Substitutions in a minibinder against rice glutaredoxin-C6

The target was glutaredoxin-C6 from Oryza sativa subsp. japonica.

Target sequence: MALAKAKETVASAPVVVYSKSYCPFCVRVKKLFEQLGATFKAIELDGESDGSELQSALAEWTGQRTVPNVFINGKHIGGCDDTLALNNEGKLVPLLTEAGAIASSAKTTITA

Starting binder sequence: SKEELIKILKKQLEDMDDWLKTQASAKFFYEFTVALMNANLEEYPYYKEAFEEFKKEVKKAKTVEEKKEAFKKFHREAIRALEAN

This is the structural model for those sequences.
Amino acid sequence: MALAKAKETVASAPVVVYSKSYCPFCVRVKKLFEQLGATFKAIELDGESDGSELQSALAEWTGQRTVPNVFINGKHIGGCDDTLALNNEGKLVPLLTEAGAIASSAKTTITA
Amino acid sequence: SKEELIKILKKQLEDMDDWLKTQASAKFFYEFTVALMNANLEEYPYYKEAFEEFKKEVKKAKTVEEKKEAFKKFHREAIRALEAN
């Protein structure tokens, strides 16, 4: 149930961020996507009744239990450090554009 | 609100060991914590003394573990100050 739900959610949007509302690193990733003008869906695990089950399913599926847990175009990207590294390498905006998270006429790249 | 701040601090205290594994993570968490507590200081000055000591302790700390203990100490002290007032 939790694994199937997690896979369905990951497929539902160009970017999915599994998050906890009090986690500074989750806030950092969400702000980066906001600054880039990217469409994303955030799942606040601390606000979900099945949040612990979802987190365990994500760990089993991806090998990552920690938040933020980021998916772009259905593919597991990793956490905060992984996302920031892609941005610093100039790779994040192209991934977001390919996924349809940034419109082709979107604003220029923003350094986080 | 004060209650929301207390909740945030308690939840961060529970998860801190998962977050603070490198000097880089400790540096970011320090910057985030300072910004968060500065933003609330005028309305809730009750933790001001603990906050000033926390900033000194983190700057003196050399290892990630020492920094983590300073964060935990501060979170506990700030929660107590907020709950008491």

All structures and all effects on binding were computed, and none was measured experimentally.

Variant 1. In the starting design, which served as the first baseline, binder Ser25 in helix 2 lay against target Phe25. Changing Ser25 to Val was predicted to weaken binding greatly. No reliable bound structure was obtained, but a branched, nonpolar side chain may have fitted poorly at this site.

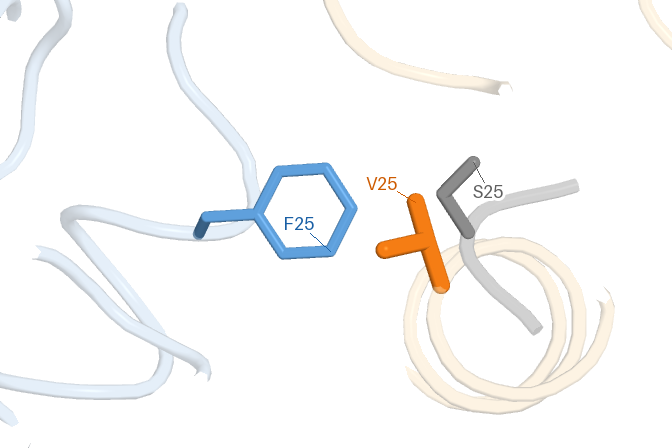
Ser25 to Val, with the old side chain in gray, the new one in orange and target Phe25 in blue. Each close-up shows one of several predicted models, with close polar atoms joined by dashes; the text counts only contacts that most of the models share.

Variant 2. The substitution Lys11 to Met replaced a helix 1 residue that rested on target Tyr22. The predicted effect was negative. The complex could not be modelled with confidence. As the two side chains are similar in length, the loss of the charged tip may have mattered more than size.

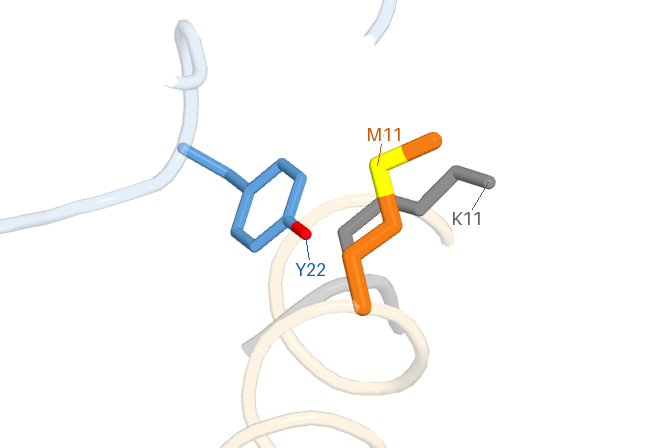
Lys11 to Met beside target Tyr22.

Variant 3. Ile8 to Gln was combined with Phe29 to Ala. Ile8 in helix 1 only grazed target Tyr22, whereas Phe29 in helix 2 covered target Pro24. The variant was a much poorer predicted binder, with no dependable placement on the target. Removing an aromatic ring from the proline was a plausible cause, although the two effects were not separated.

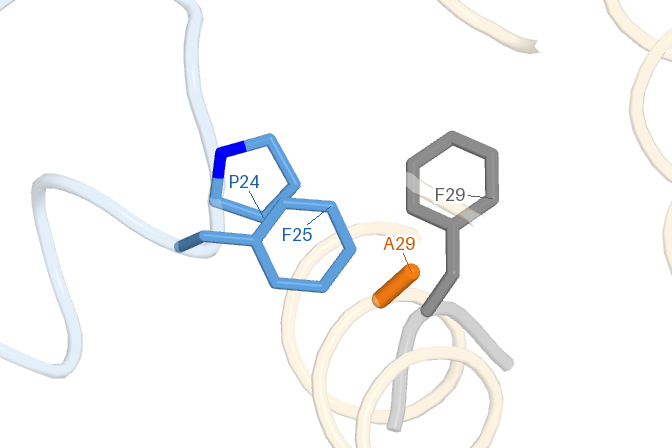
Phe29 to Ala with target Pro24 and Phe25.

Variant 4. Asp15 to Val and Trp19 to Phe were made together in helix 1. Asp15 touched and hydrogen-bonded to target Tyr22, and Trp19 spanned target Tyr22, Cys23, Pro24 and Phe25. The pair was predicted to be severely damaging, and the binding mode became uncertain. Either valine's lack of a polar group or phenylalanine's smaller ring could have been responsible.

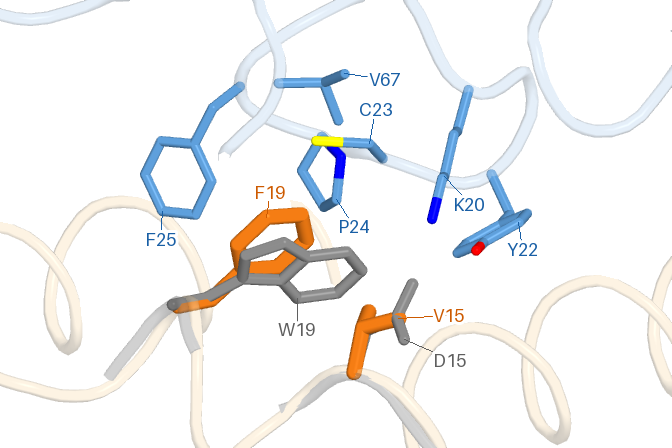
Asp15 to Val and Trp19 to Phe, laid onto the baseline pose, with target Lys20, Tyr22, Cys23, Pro24, Phe25 and Val67.

Variant 5. Gln12 to Leu was paired with Asp15 to Ile. Both original helix 1 residues hydrogen-bonded to target Tyr22, with Gln12 engaging its backbone. The predicted effect was strongly negative. No convincing complex emerged, possibly because neither hydrocarbon side chain could supply those bonds.

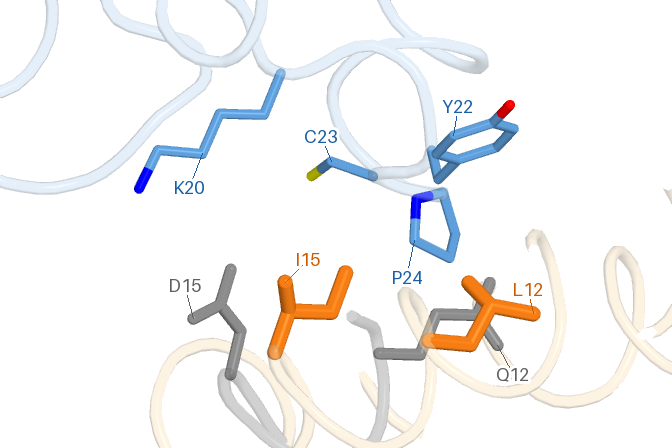
Gln12 to Leu and Asp15 to Ile with target Lys20, Tyr22, Cys23 and Pro24.

Variant 6. This variant carried Gln12 to Met and Thr63 to Asn. Gln12 bonded to the backbone of target Tyr22, while Thr63, in a binder loop, had no persistent target contact. Binding was predicted to weaken sharply, and the bound arrangement was unresolved. Loss of the glutamine amide seemed the likelier reason, but a contribution from the loop could not be excluded.

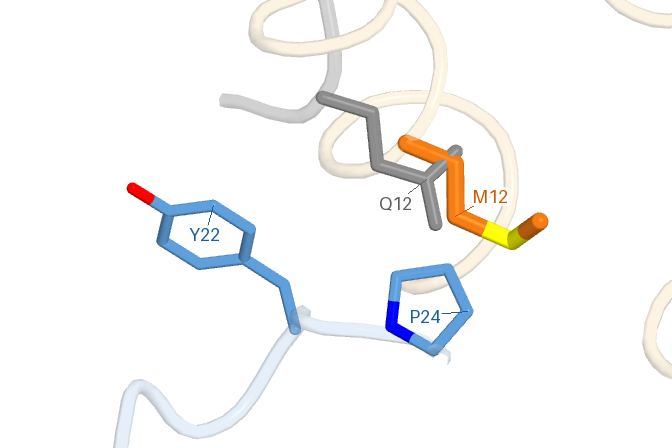
Gln12 to Met with target Tyr22 and Pro24.

Variant 7. Lys7 to Tyr altered a helix 1 position that made no consistent contact with the target. The substitution was predicted to strengthen binding greatly, and this variant became the baseline. Tyr7 lay against target Tyr22 and hydrogen-bonded to target Asp46, and binder Ile8 now also packed against Tyr22. Tyrosine probably suited the site by offering both a ring for the aromatic neighbour and a hydroxyl for the carboxylate.

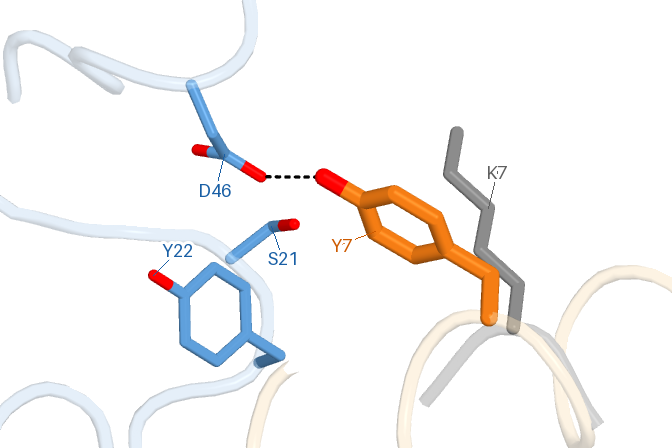
Lys7 to Tyr with target Ser21, Tyr22 and Asp46.

Variant 8. With Tyr7 in place, Lys11 to Leu replaced the lysine that still leaned on target Tyr22. The result was a far poorer predicted binder. Its contacts could not be assigned reliably, but branched leucine may have been harder to accommodate beside the ring than flexible lysine.

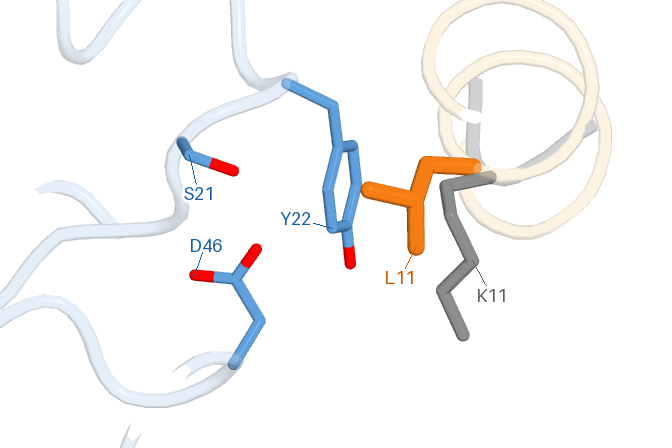
Lys11 to Leu, laid onto the baseline pose, with target Ser21, Tyr22 and Asp46.

Variant 9. Trp19 to Val exchanged the indole that covered the target stretch from Tyr22 through Phe25. This was predicted to be highly damaging. Val19 reached only target Phe25, leaving Tyr22, Cys23 and Pro24 without a partner at this position. A broad ring system was probably needed to span them.

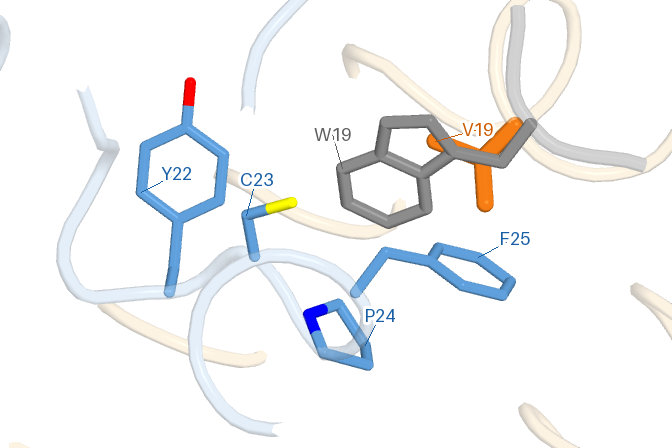
Trp19 to Val with target Tyr22, Cys23, Pro24 and Phe25.

Variant 10. Gln12 to Val replaced the residue that hydrogen-bonded to the backbone of target Tyr22. The predicted effect was large and negative. Val12 scarcely reached Tyr22, binder Tyr7 and Ile8 lost their packing against it, and Tyr7 lost its bond to target Asp46. Several new contacts did not compensate: a salt bridge from Asp15 to target Lys20, a hydrogen bond from Trp19 to the backbone of target Val67, and packing of Phe29 against target Phe25. This redistribution suggested that Gln12 helped to position helix 1.

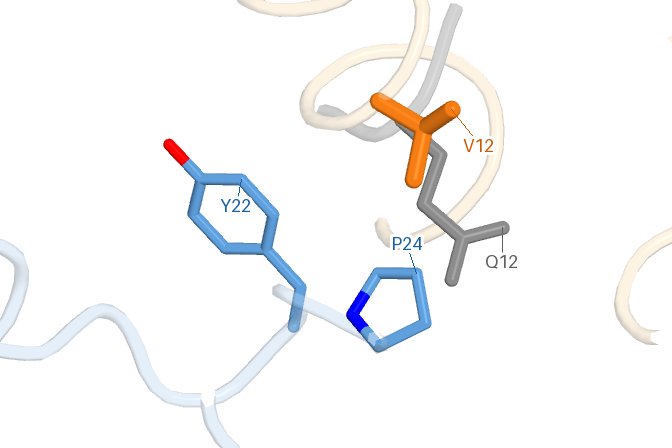
Gln12 to Val with target Tyr22 and Pro24.

Variant 11. Phe29 to Ser changed a helix 2 residue that sat against target Pro24. It was predicted to weaken binding substantially, and no trustworthy pose was found. Together with variant 3, this suggested that a small side chain could not replace the nonpolar surface that phenylalanine presented to the proline.

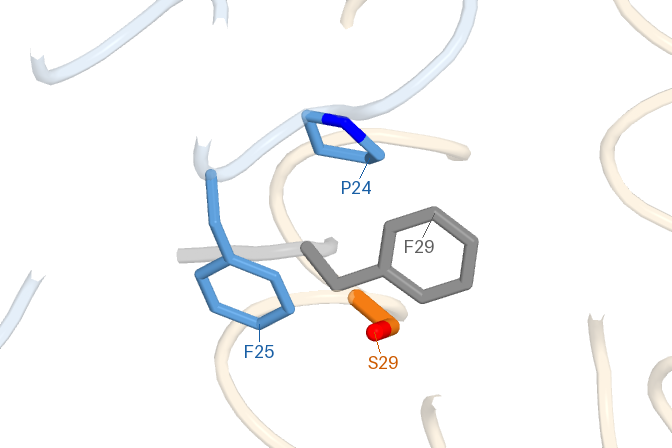
Phe29 to Ser with target Pro24 and Phe25.

Variant 12. Lys11 to Trp put an indole in place of the lysine contacting target Tyr22. The predicted effect was strongly negative. The binder could not be placed with confidence, perhaps because the large, rigid side chain crowded the tyrosine.

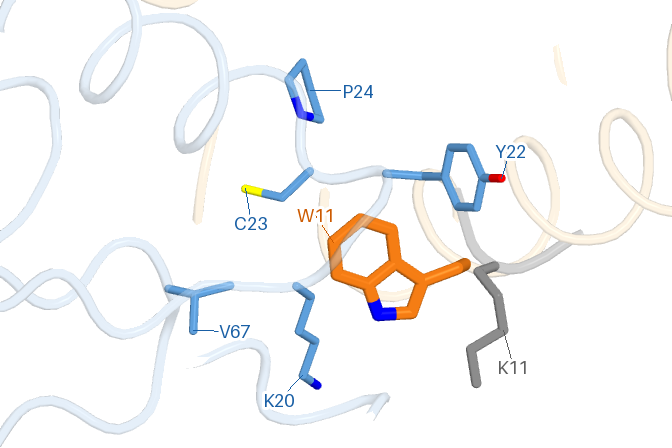
Lys11 to Trp with target Lys20, Tyr22, Cys23, Pro24 and Val67.

Variant 13. Lys11 to Gly removed the same side chain from its place against target Tyr22. The variant was a better predicted binder and was adopted as the baseline. Gly11 made only marginal contact with Tyr22, while binder Asp15 gained a salt bridge to target Lys20. Although glycine usually destabilizes helices, removing the lysine's bulk and positive charge may have let this ion pair form. Methionine, leucine and tryptophan had also removed the charge, but without freeing the space.

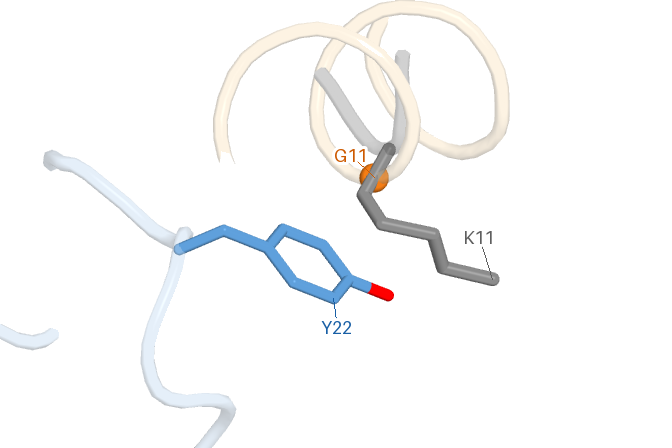
Lys11 to Gly beside target Tyr22.

Variant 14. Asp15 to Leu replaced a residue that now paired with target Lys20 as well as touching and hydrogen-bonding to target Tyr22. The substitution was predicted to be very damaging. Leu15 kept the packing against Tyr22 but made neither polar interaction, which implied that the carboxylate was the valuable feature.

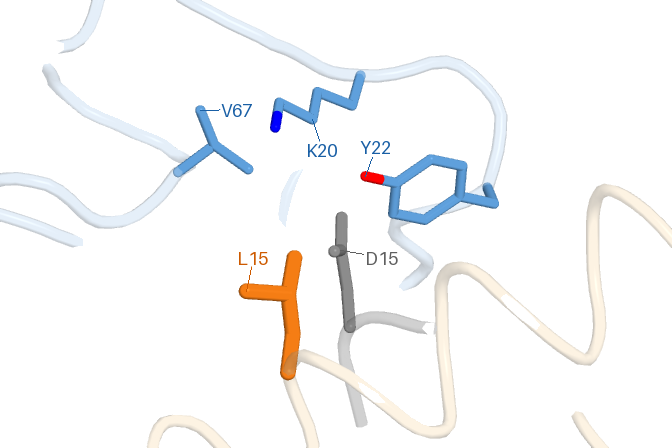
Asp15 to Leu with target Lys20, Tyr22 and Val67.

Variant 15. Tyr7 to Lys restored the starting residue where tyrosine contacted target Tyr22 and Asp46. Binding was predicted to weaken. Lys7 again found no lasting partner on the target, suggesting that the ring and hydroxyl still contributed in the presence of Gly11.

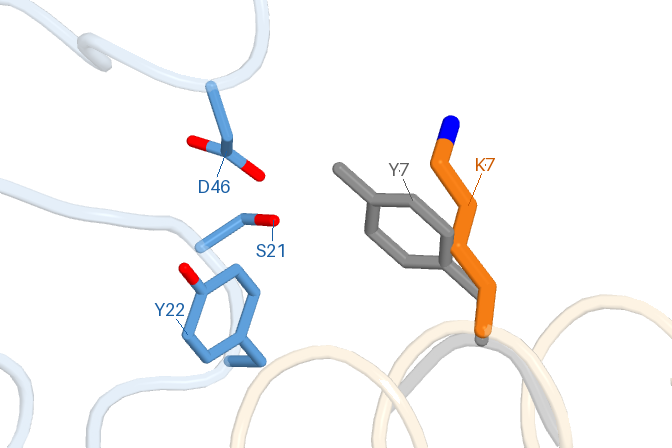
Tyr7 to Lys with target Ser21, Tyr22 and Asp46.

Variant 16. Glu14 to Arg in helix 1 was combined with Ser25 to His in helix 2. Glu14 had no regular target contact, and Ser25 lay against target Phe25. The pair was predicted to be advantageous, and both substitutions entered the baseline. Arg14 hydrogen-bonded to target Tyr22. His25 kept the Phe25 contact and also touched and hydrogen-bonded to target Asp81, while Leu20 in a binder loop came to rest on Phe25. Unlike valine in variant 1, histidine offered a flat ring with polar atoms, which may have suited this mixed aromatic and acidic patch. The gain could not, however, be assigned to either substitution alone.

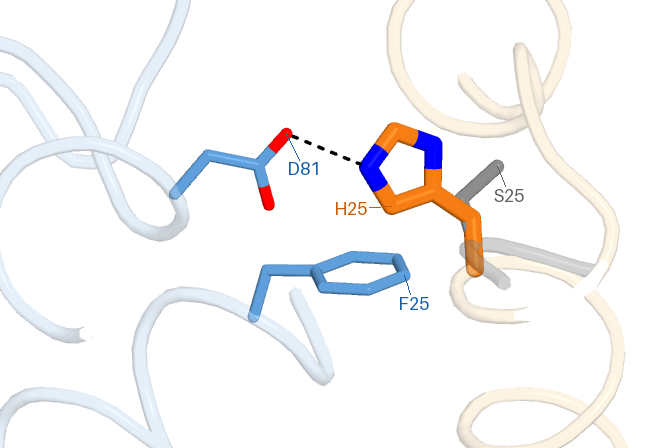
Ser25 to His with target Phe25 and Asp81.

Variant 17. Asp15 to Pro changed the helix 1 residue that engaged target Lys20 and Tyr22. This gave a much poorer predicted binder. Pro15 merely brushed Tyr22, with no salt bridge or hydrogen bond. As with leucine, the missing carboxylate was a likely cause, and proline may also have distorted the helix.

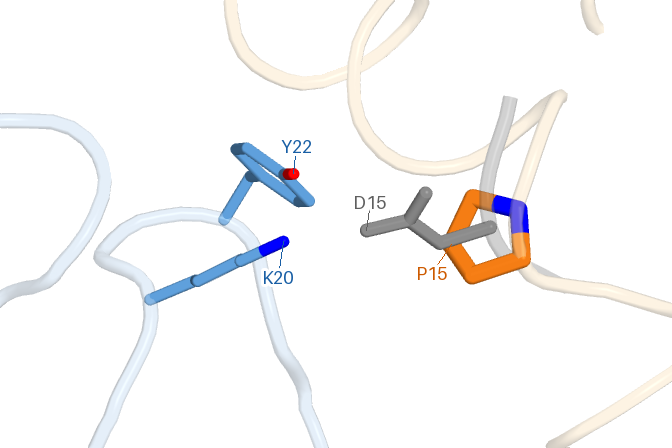
Asp15 to Pro with target Lys20 and Tyr22.

Variant 18. Ile8 to Thr altered a helix 1 side chain packed against target Tyr22. The substitution was predicted to be tolerated, with essentially no change, and the baseline kept Ile8. Thr8 preserved the contact, so a smaller side chain with similar branching apparently sufficed.

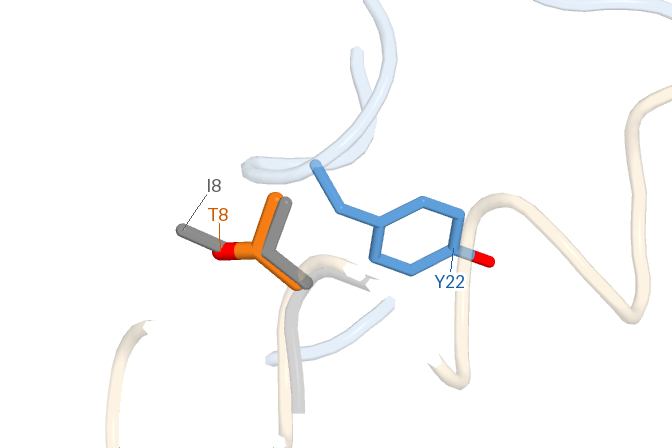
Ile8 to Thr beside target Tyr22.

Variant 19. Phe32 to Met replaced a helix 2 ring that touched target Pro24 and Val27. The predicted effect was roughly neutral, and Phe32 was retained. Met32 contacted Pro24 but not Val27, and binder Gln12 lost its packing against Pro24. The lost contacts may therefore have contributed little.

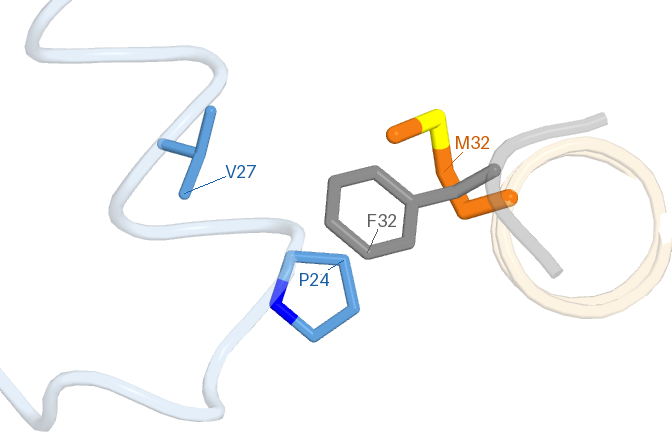
Phe32 to Met with target Pro24 and Val27.

The best design overall was variant 16, which carried Lys7 to Tyr, Lys11 to Gly, Glu14 to Arg and Ser25 to His. It was a far better predicted binder than the starting design, and its interface was modelled with confidence.

Final binder sequence: SKEELIYILKGQLRDMDDWLKTQAHAKFFYEFTVALMNANLEEYPYYKEAFEEFKKEVKKAKTVEEKKEAFKKFHREAIRALEAN

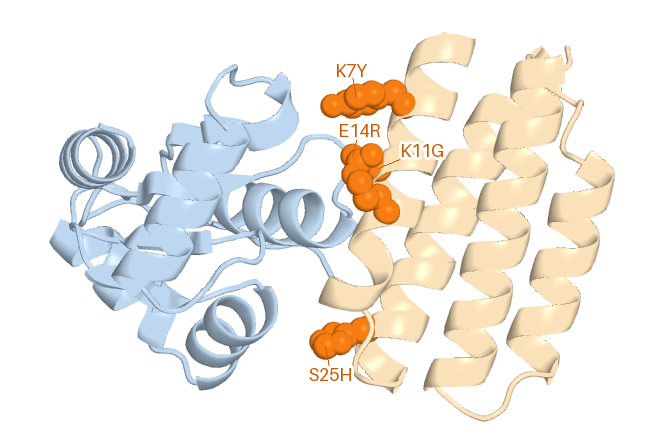
The final complex, with the target in pale blue, the binder in pale orange and the side chains that differ from the start as orange spheres.

Overall, the predictions favored a binder that surrounded target Tyr22 with both packing and polar contacts. On helix 1, this meant a tyrosine at position 7 that also reached target Asp46, a glutamine at position 12 for the Tyr22 backbone, and an aspartate at position 15 for Tyr22 and target Lys20. Glycine was the best residue tried at position 11. Over target Pro24 and Phe25, the predictions favored large aromatic side chains, particularly binder Trp19 and Phe29. Binder Phe28 also covered this patch and target Arg28, but was never varied. Arg14 and His25 were favored as a pair, adding hydrogen bonds to target Tyr22 and Asp81, while position 8 accepted threonine and position 32 accepted methionine. The predictions argued against bulky nonpolar residues at position 11, nonpolar replacements at positions 12 and 15, small side chains at positions 19 and 29, and valine at position 25.